Tuning an antibody Fv against a Liberibacter crescens lipoprotein

The target is a putative lipoprotein from Liberibacter crescens, possibly one domain of it: MCACGYRKSSTNITNNQSLSTLENIAISAQKCWFKSKDPTFSAYRLEPELDSFSNKPRLLIVPKNNPEDLPLLVVQGEGSPLRLSIFGPLMSKNISYRISKDIQRWSTGKKEC

The starting Fv, numbered sequentially along each chain, is: VH: EVQLQQSGAELVKPGASVKLSCTASGFIFELYYIHWVKQRPEQGLEWIGRIYLFNDSIKYDPKFQGKATITADTSSNTAYLQLSSLTSEDTAVYYCARGLVASYWGQGTTLTVSS VL: DIVLTQSQKFMSTSVGDRVSVTCKASQNVGRRFAWYQQKPGQSPKALIYSASRRHSGVPDRFTGSGSGTDFTLTISNVQSEDLAEYFCQQAYPDVRTFGGGTKLEIK

Predicted complex (target, then binder):
Amino acid sequence: MCACGYRKSSTNITNNQSLSTLENIAISAQKCWFKSKDPTFSAYRLEPELDSFSNKPRLLIVPKNNPEDLPLLVVQGEGSPLRLSIFGPLMSKNISYRISKDIQRWSTGKKEC
Amino acid sequence: EVQLQQSGAELVKPGASVKLSCTASGFIFELYYIHWVKQRPEQGLEWIGRIYLFNDSIKYDPKFQGKATITADTSSNTAYLQLSSLTSEDTAVYYCARGLVASYWGQGTTLTVSS
Amino acid sequence: DIVLTQSQKFMSTSVGDRVSVTCKASQNVGRRFAWYQQKPGQSPKALIYSASRRHSGVPDRFTGSGSGTDFTLTISNVQSEDLAEYFCQQAYPDVRTFGGGTKLEIK
């Protein structure tokens, strides 16, 4: 039995992460997925929550037209040092391969699309 | 280290306009909210508004609509507060601050409006 | 418009005492609520966020409580360096307002 508000599919990134890693992921995702007008991401937008009240900084992918709906993707940091996880409904779809590969690349400090 | 460096004190005449600046360092400027807060002697803190460059969002307290204009320039990592049609009621210290919980504050800029 | 009322403008206490600063919101703000300290001549400093969570570096003697409309900052074992003005703040949903402030004097 599970409480299924989200479909859980998560990827752990290396545990030597910092807030600057989330910042790099945010800038790179904005550039490569959204400002590039990539049709794969055209229905969505990025919403950073790096200055969160909960001490769990995160990046959200939300529907472009209904941003108050539940997030479709979350990249969340937790702990000290930060451990990053990726989860949400998009992770059970074909787009997840692209998401995982891009975020893993950006988590190493690279910025290429 | 996160820093917010504000412009120097200003002495201006009633009816004029002024533009105050807040230059950020130690973080990626467009990823964070920048707030402006007014403090008059014996009046406490008043939130003026904030800018969030990531999605080009600017919000104001209704009391400051028409009085305050918030802008920013990512090339210089600087946020600005312009105050128009100055009166003695605008004499105050003005702070910039970063974040939803304003964890990092500038040192404040004193504005004196004197006829 | 959400109005925050700090009914006591001044409070006086002694080192070692326990003091509570209260703040009442005109509408339910949930837990989107913060407390700030401002010592004479200084910029404000964040103490409490999310109604009850201490900001990094804030001593354990500062405790936030409440939700909805009634909020309290409690300072236990008051120290001489706690001489300051204390402001409550709400951020629900996006527009922020501050309380009028409570000046704490240490005898």

All structures and binding effects here are computed rather than measured, and may be mistaken.

True or false: would the heavy-chain N55R/V101T mutant outperform the starting design in binding the target?

Prediction: True, it would. In CDR-H2, Asn55 has no steady contact, whereas Arg55 reaches a target strand, forming a salt bridge with Glu47 and a hydrogen bond to the Leu46 backbone, despite lying against the like-charged Arg45. In CDR-H3, Thr101 packs on target Phe53 as valine did. The new strand contacts may help, though neither change is tested alone. This mutant becomes the parent.

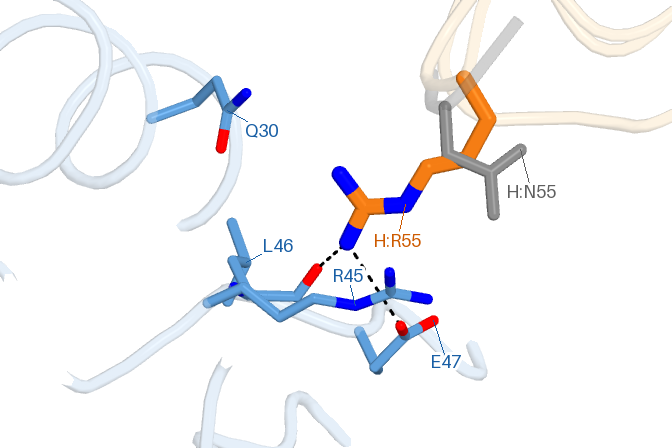
Heavy-chain N55R beside target Arg45, Leu46 and Glu47, with the old side chain gray, the new one orange and target residues blue. Each close-up shows one of several predicted models, with close polar atoms joined by dashes; the text counts only contacts that most of the models share.

What is the expected effect of heavy-chain L31Y/F54P/L100Q on binding?

Prediction: Expected to diminish it greatly. In CDR-H1, Leu31 fits against target Glu23, Ala26, Ile27 and Leu50; the larger tyrosine loses Glu23 and Ile27 while gaining Pro48. In CDR-H2, Phe54 covers target Gln30, Leu46 and Pro48, of which proline keeps only the last. Gln100 gains contacts with the target's Asp51–Phe53 loop, but the pose shifts, and the lost packing on the helix probably matters more.

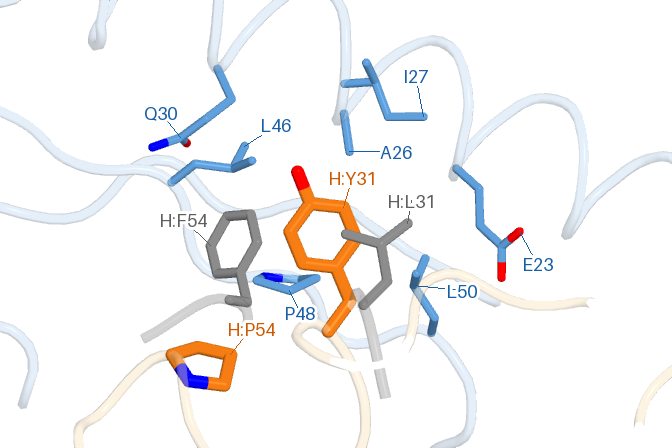
Heavy-chain L31Y/F54P with target Glu23, Ile27, Gln30, Pro48 and Leu50.

Will heavy-chain F27L/R55G with light-chain Y49I let the binder engage the target more strongly?

Prediction: No, far less strongly. Heavy-chain residue 27 only grazes target Glu23 either way. Gly55 gives up the strand contacts. Light-chain Tyr49, a framework residue, packs on target Phe53 and hydrogen-bonds to its backbone, while isoleucine, lacking both ring and hydroxyl, does neither. The cost cannot be divided among the three.

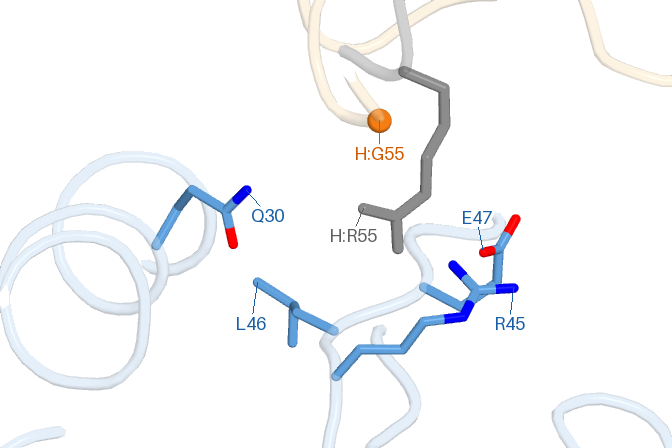
Heavy-chain R55G near target Arg45, Leu46 and Glu47.

Is heavy-chain L31I with light-chain Y49I a gain, a loss or neutral for binding?

Prediction: Loss. Heavy-chain Ile31 keeps target Glu23, Ile27 and Leu50 but misses Ala26, perhaps because it branches nearer the backbone. Light-chain Ile49 again loses target Phe53. New CDR-H3 contacts with target Asp51 and Ser52 apparently do not compensate.

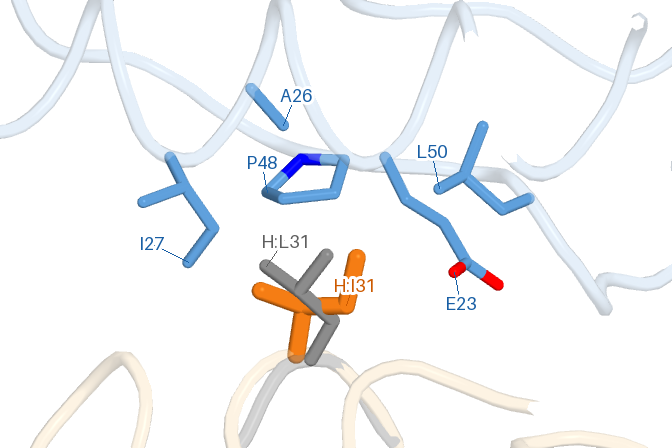
Heavy-chain L31I among target Glu23, Ala26, Ile27 and Leu50.

In what direction, if any, would heavy-chain I28A/R55S move binding?

Prediction: Downward. In CDR-H1, Ile28 packs on target Glu23 and Ile27, and its backbone hydrogen-bonds to Glu23. Alanine retains only the Glu23 packing, and Ser55 makes no lasting contact with the strand. Reduced hydrophobic cover on the helix is one plausible cause.

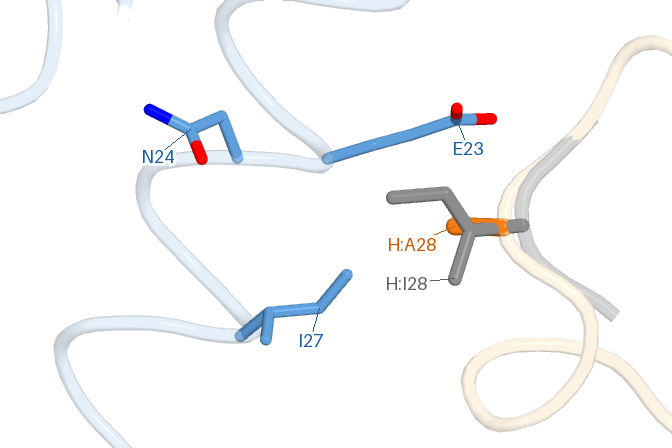
Heavy-chain I28A facing target Glu23, Asn24 and Ile27.

True or false: would heavy-chain L31H with light-chain Y49M outperform the parent?

Prediction: False, it would fall far short. No reliable pose emerges, so the new contacts are unknown. Histidine brings a polar ring to leucine's largely hydrophobic site, and methionine cannot supply tyrosine's hydrogen bond to target Phe53; either could contribute.

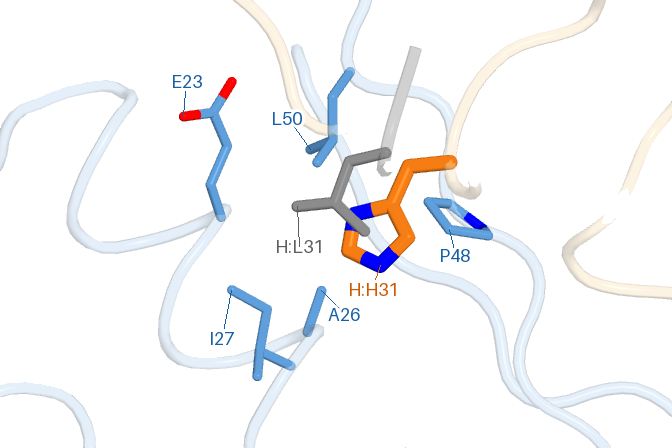
Heavy-chain L31H with target Ala26, Ile27 and Leu50.

How is heavy-chain Y32E/R98H/L100P expected to affect binding?

Prediction: Expected to diminish it sharply. The complex cannot be modelled with confidence. In the parent, heavy-chain Tyr32 hydrogen-bonds to target Glu23 and packs on Leu50 and Asp51, while heavy-chain Arg98 forms a salt bridge with that aspartate. Glutamate would place negative charge between two acids, and histidine is a shorter, mostly neutral substitute for arginine. Proline might also distort CDR-H3.

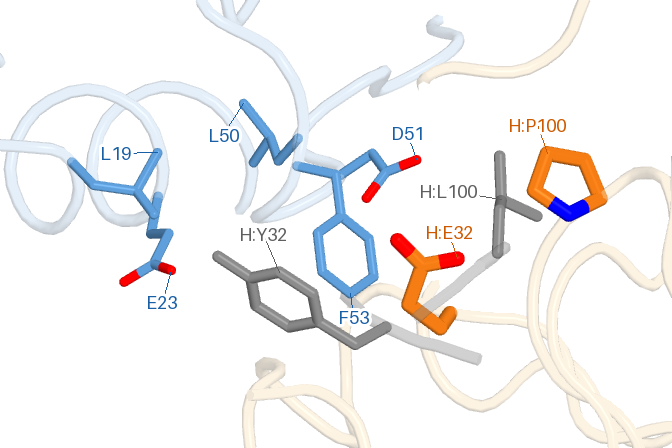
Heavy-chain Y32E/L100P near target Glu23, Leu50, Asp51 and Phe53.

Will heavy-chain Y52V with light-chain Y49H make the binder hold the target more strongly?

Prediction: No, much less strongly. Valine loses the faint touch that heavy-chain Tyr52 makes on target Pro48. Light-chain His49 still packs on target Phe53, but without the hydrogen bond. The pose moves, separating heavy-chain Thr101 from that phenylalanine and breaking the bond from heavy-chain Arg55 to target Leu46, although other hydrogen bonds form. The direct losses look too small to explain the drop.

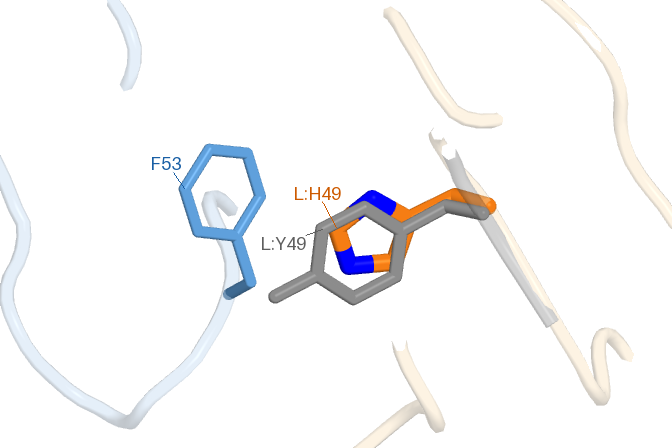
Light-chain Y49H beside target Phe53, with the old binder laid onto the new pose.

Which label fits heavy-chain F54V/R55K/S103R for binding: gain, loss or neutral?

Prediction: Loss, and a large one. The mutant has no dependable placement on the target. Valine is probably too small to span target Gln30, Leu46 and Pro48 as Phe54 does. Lysine preserves the charge of Arg55, and Arg103 adds bulk at a CDR-H3 position with no steady contact. Their separate effects are unknown.

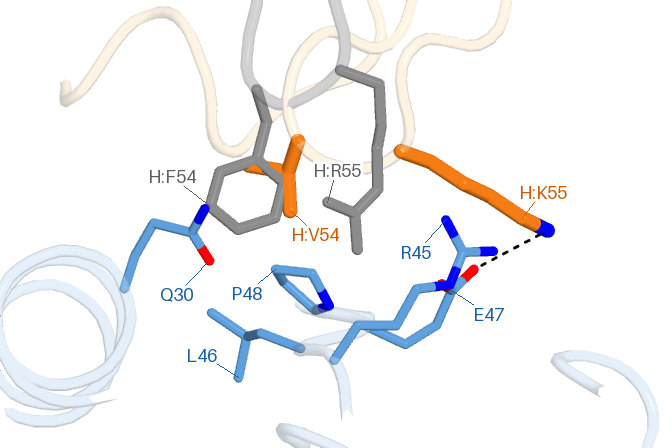
Heavy-chain F54V/R55K with target Gln30, Leu46, Glu47 and Pro48.

Which way, if any, would heavy-chain L31F/Y33R/F54M move binding?

Prediction: Steeply downward. The binding pose is uncertain here too. Phe31 and Met54 are both hydrophobic, but one enlarges the side chain facing the target helix and the other trades a flat ring for a flexible chain. Shape may therefore matter, though Arg33, replacing a tyrosine that just brushes target Asp51, could also be responsible.

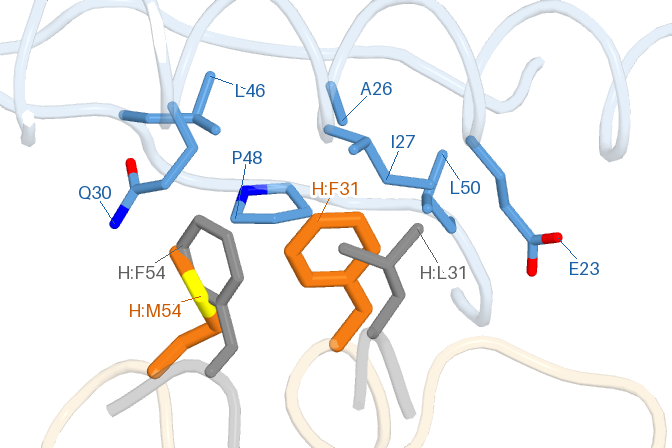
Heavy-chain L31F/F54M among target Ala26, Ile27, Gln30, Leu46 and Leu50.

True or false: would heavy-chain Y32R/R55Q bind the target better than the parent does?

Prediction: False, it would do far worse. Arg32 forms salt bridges with target Glu23 and Asp51 and still touches Leu50. Gln55 keeps the hydrogen bond to target Leu46 but has no charge to pair with Glu47. Meanwhile, heavy-chain Ile28 and Glu30 lose target Ile27. Matching charges seem not to repay the loss of the ring and the neighbouring packing.

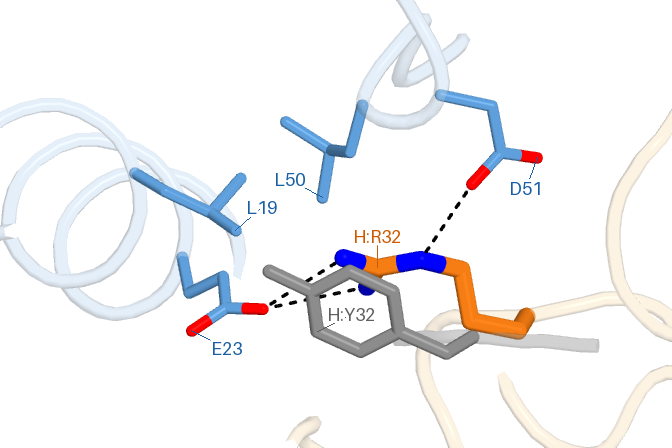
Heavy-chain Y32R with target Glu23, Leu50 and Asp51.

What effect on binding is expected from heavy-chain I28V/L100D with light-chain R32Y?

Prediction: Expected to enhance it greatly. Heavy-chain Val28 keeps the packing on target Glu23 and Ile27. Where heavy-chain Leu100 hardly meets target Asp51, Asp100 makes a backbone-to-backbone hydrogen bond with it and packs on Ser52 and Phe53. In CDR-L1, Tyr32 replaces an arginine without steady contacts and also packs on target Phe53.

Nearby, heavy-chain Ser103 gains a hydrogen bond to target Asp51, and light-chain Arg53 gains one to target Asn55. A closer fit around this loop is the likely benefit, although no single change can be credited. This mutant becomes the parent.

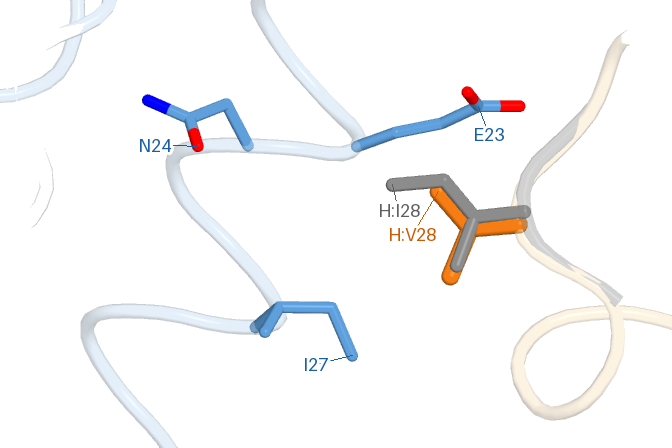
Heavy-chain I28V beside target Glu23, Asn24 and Ile27.

Will heavy-chain R55D/A102M with light-chain R53Y let the binder engage the target more strongly?

Prediction: No, about as strongly. Heavy-chain Asp55 drops the strand contacts, and residue 102 stays clear of the target either way. In CDR-L2, Tyr53 keeps the packing on target Asn55, while light-chain Tyr49 takes over hydrogen bonding to it. Heavy-chain Arg55 thus appears dispensable in this setting, unless the other changes offset its loss. The parent is retained.

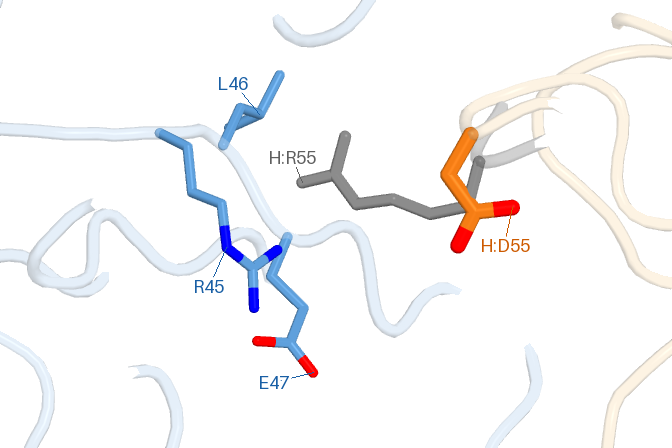
Heavy-chain R55D near target Arg45, Leu46 and Glu47.

Does heavy-chain Y32F with light-chain Y32Q count as a gain, a loss or neutral for binding?

Prediction: Loss. Heavy-chain Phe32 preserves the packing on target Glu23, Leu50 and Asp51 but lacks the hydroxyl that bonds to Glu23. Light-chain Gln32 still touches target Phe53, though without an aromatic face. Either difference could outweigh a new hydrogen bond from light-chain Ser50 to the target's Phe53 backbone.

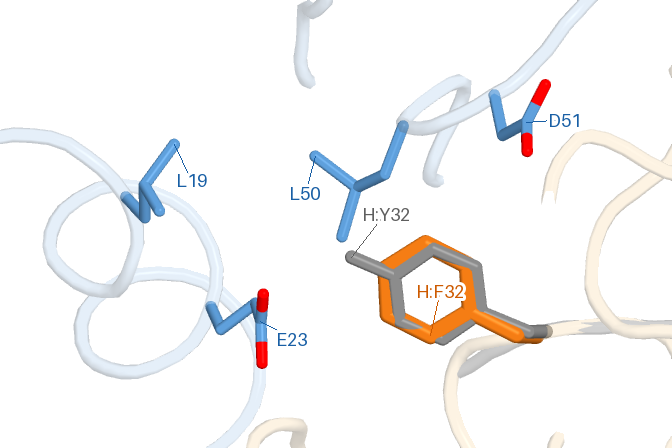
Heavy-chain Y32F with target Glu23, Leu50 and Asp51.

In what direction, if any, would heavy-chain F27E/G99A with light-chain R31L shift binding?

Prediction: Far downward. No trustworthy pose is found. Leucine cannot reproduce the hydrogen bond from light-chain Arg31 to the backbone of target Phe53. Heavy-chain Phe27 and Gly99 only skim target Glu23 and Asp51, respectively, but they may help shape their loops, and glutamate would bring like charge near Glu23.

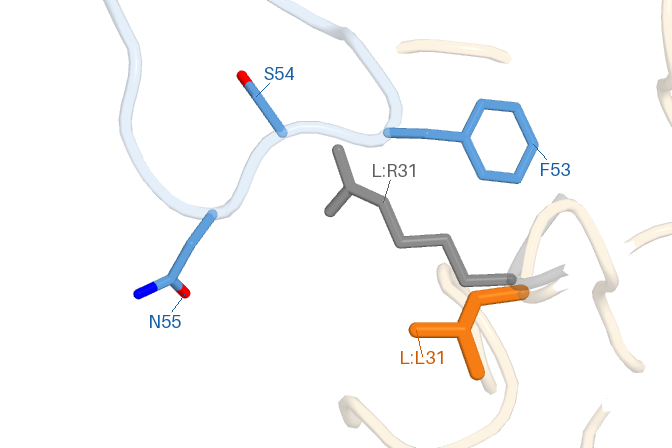
Light-chain R31L near target Phe53, Ser54 and Asn55, with the mutant laid onto the parent's pose.

True or false: would heavy-chain D100A with light-chain R53S outperform the parent?

Prediction: False, it would underperform by a wide margin. Heavy-chain Ala100 keeps only target Ser52, losing Phe53 and the backbone bond to Asp51. The short light-chain Ser53 no longer reaches target Asn55. Heavy-chain Thr101 and Ser103 also lose their hydrogen bonds to target Asp51, suggesting that the contacts around this loop support one another.

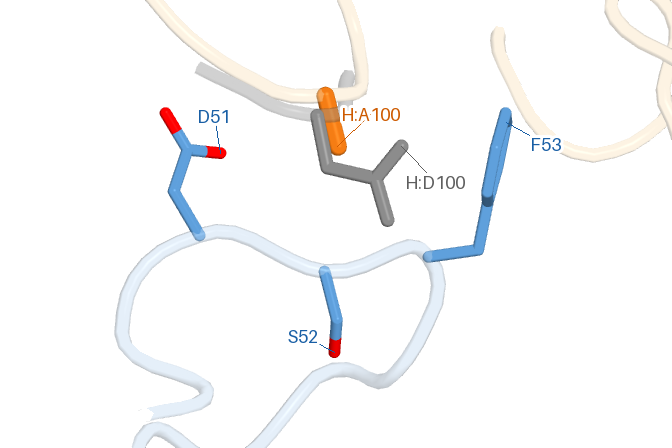
Heavy-chain D100A beside target Asp51, Ser52 and Phe53.

What would heavy-chain L31W/D100H with light-chain R53K be expected to do to binding?

Prediction: Expected to diminish it greatly. The pose is too uncertain to show new contacts. Tryptophan may overfill leucine's place against the target helix, histidine may disturb the fit along target Asp51–Phe53, and lysine may not reproduce arginine's hydrogen bond to target Asn55.

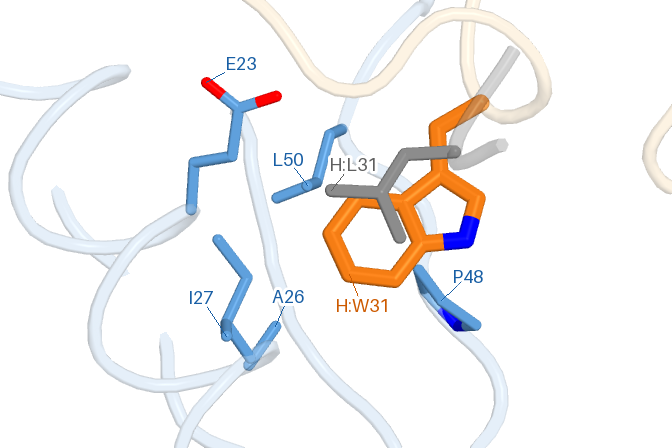
Heavy-chain L31W among target Glu23, Ala26, Ile27 and Leu50.

The best design overall carries heavy-chain I28V/N55R/L100D/V101T and light-chain R32Y. It is predicted to bind far better than the starting design, with a confidently modelled interface.

Its sequence is: VH: EVQLQQSGAELVKPGASVKLSCTASGFVFELYYIHWVKQRPEQGLEWIGRIYLFRDSIKYDPKFQGKATITADTSSNTAYLQLSSLTSEDTAVYYCARGDTASYWGQGTTLTVSS VL: DIVLTQSQKFMSTSVGDRVSVTCKASQNVGRYFAWYQQKPGQSPKALIYSASRRHSGVPDRFTGSGSGTDFTLTISNVQSEDLAEYFCQQAYPDVRTFGGGTKLEIK

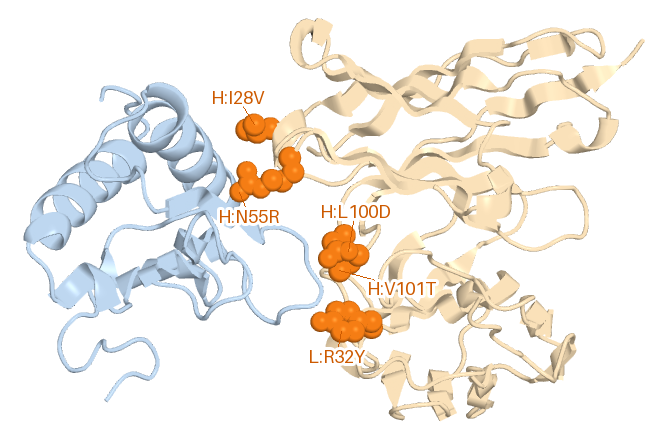
The final complex, with the target pale blue, the binder pale orange and side chains that differ from the start as orange spheres.

Against the target's helix and adjoining strand, the predictions favor well-fitted hydrophobic side chains on the heavy chain: valine or isoleucine at 28, leucine at 31 and phenylalanine at 54. They favor heavy-chain Tyr32, offering both a ring and a hydroxyl, between target Glu23 and Asp51. Heavy-chain Arg55 pairs with target Glu47 but appears replaceable in the final setting.

Around the target's Asp51–Asn55 loop, they favor polar partners. Heavy-chain Arg98 supplies positive charge to target Asp51, while heavy-chain Thr101, Ser103 and the Asp100 backbone supply hydrogen bonds. Light-chain Tyr32 and Tyr49 pack on target Phe53, light-chain Arg31 bonds to its backbone, and a long side chain at light-chain 53, arginine or tyrosine, reaches target Asn55.

The predictions disfavor rings at heavy-chain 31, charge at heavy-chain 32, loss of the aromatic at heavy-chain 54 or the tyrosine at light-chain 49, and trimming side chains that meet the loop. Because every mutant combines changes, these preferences remain inferences.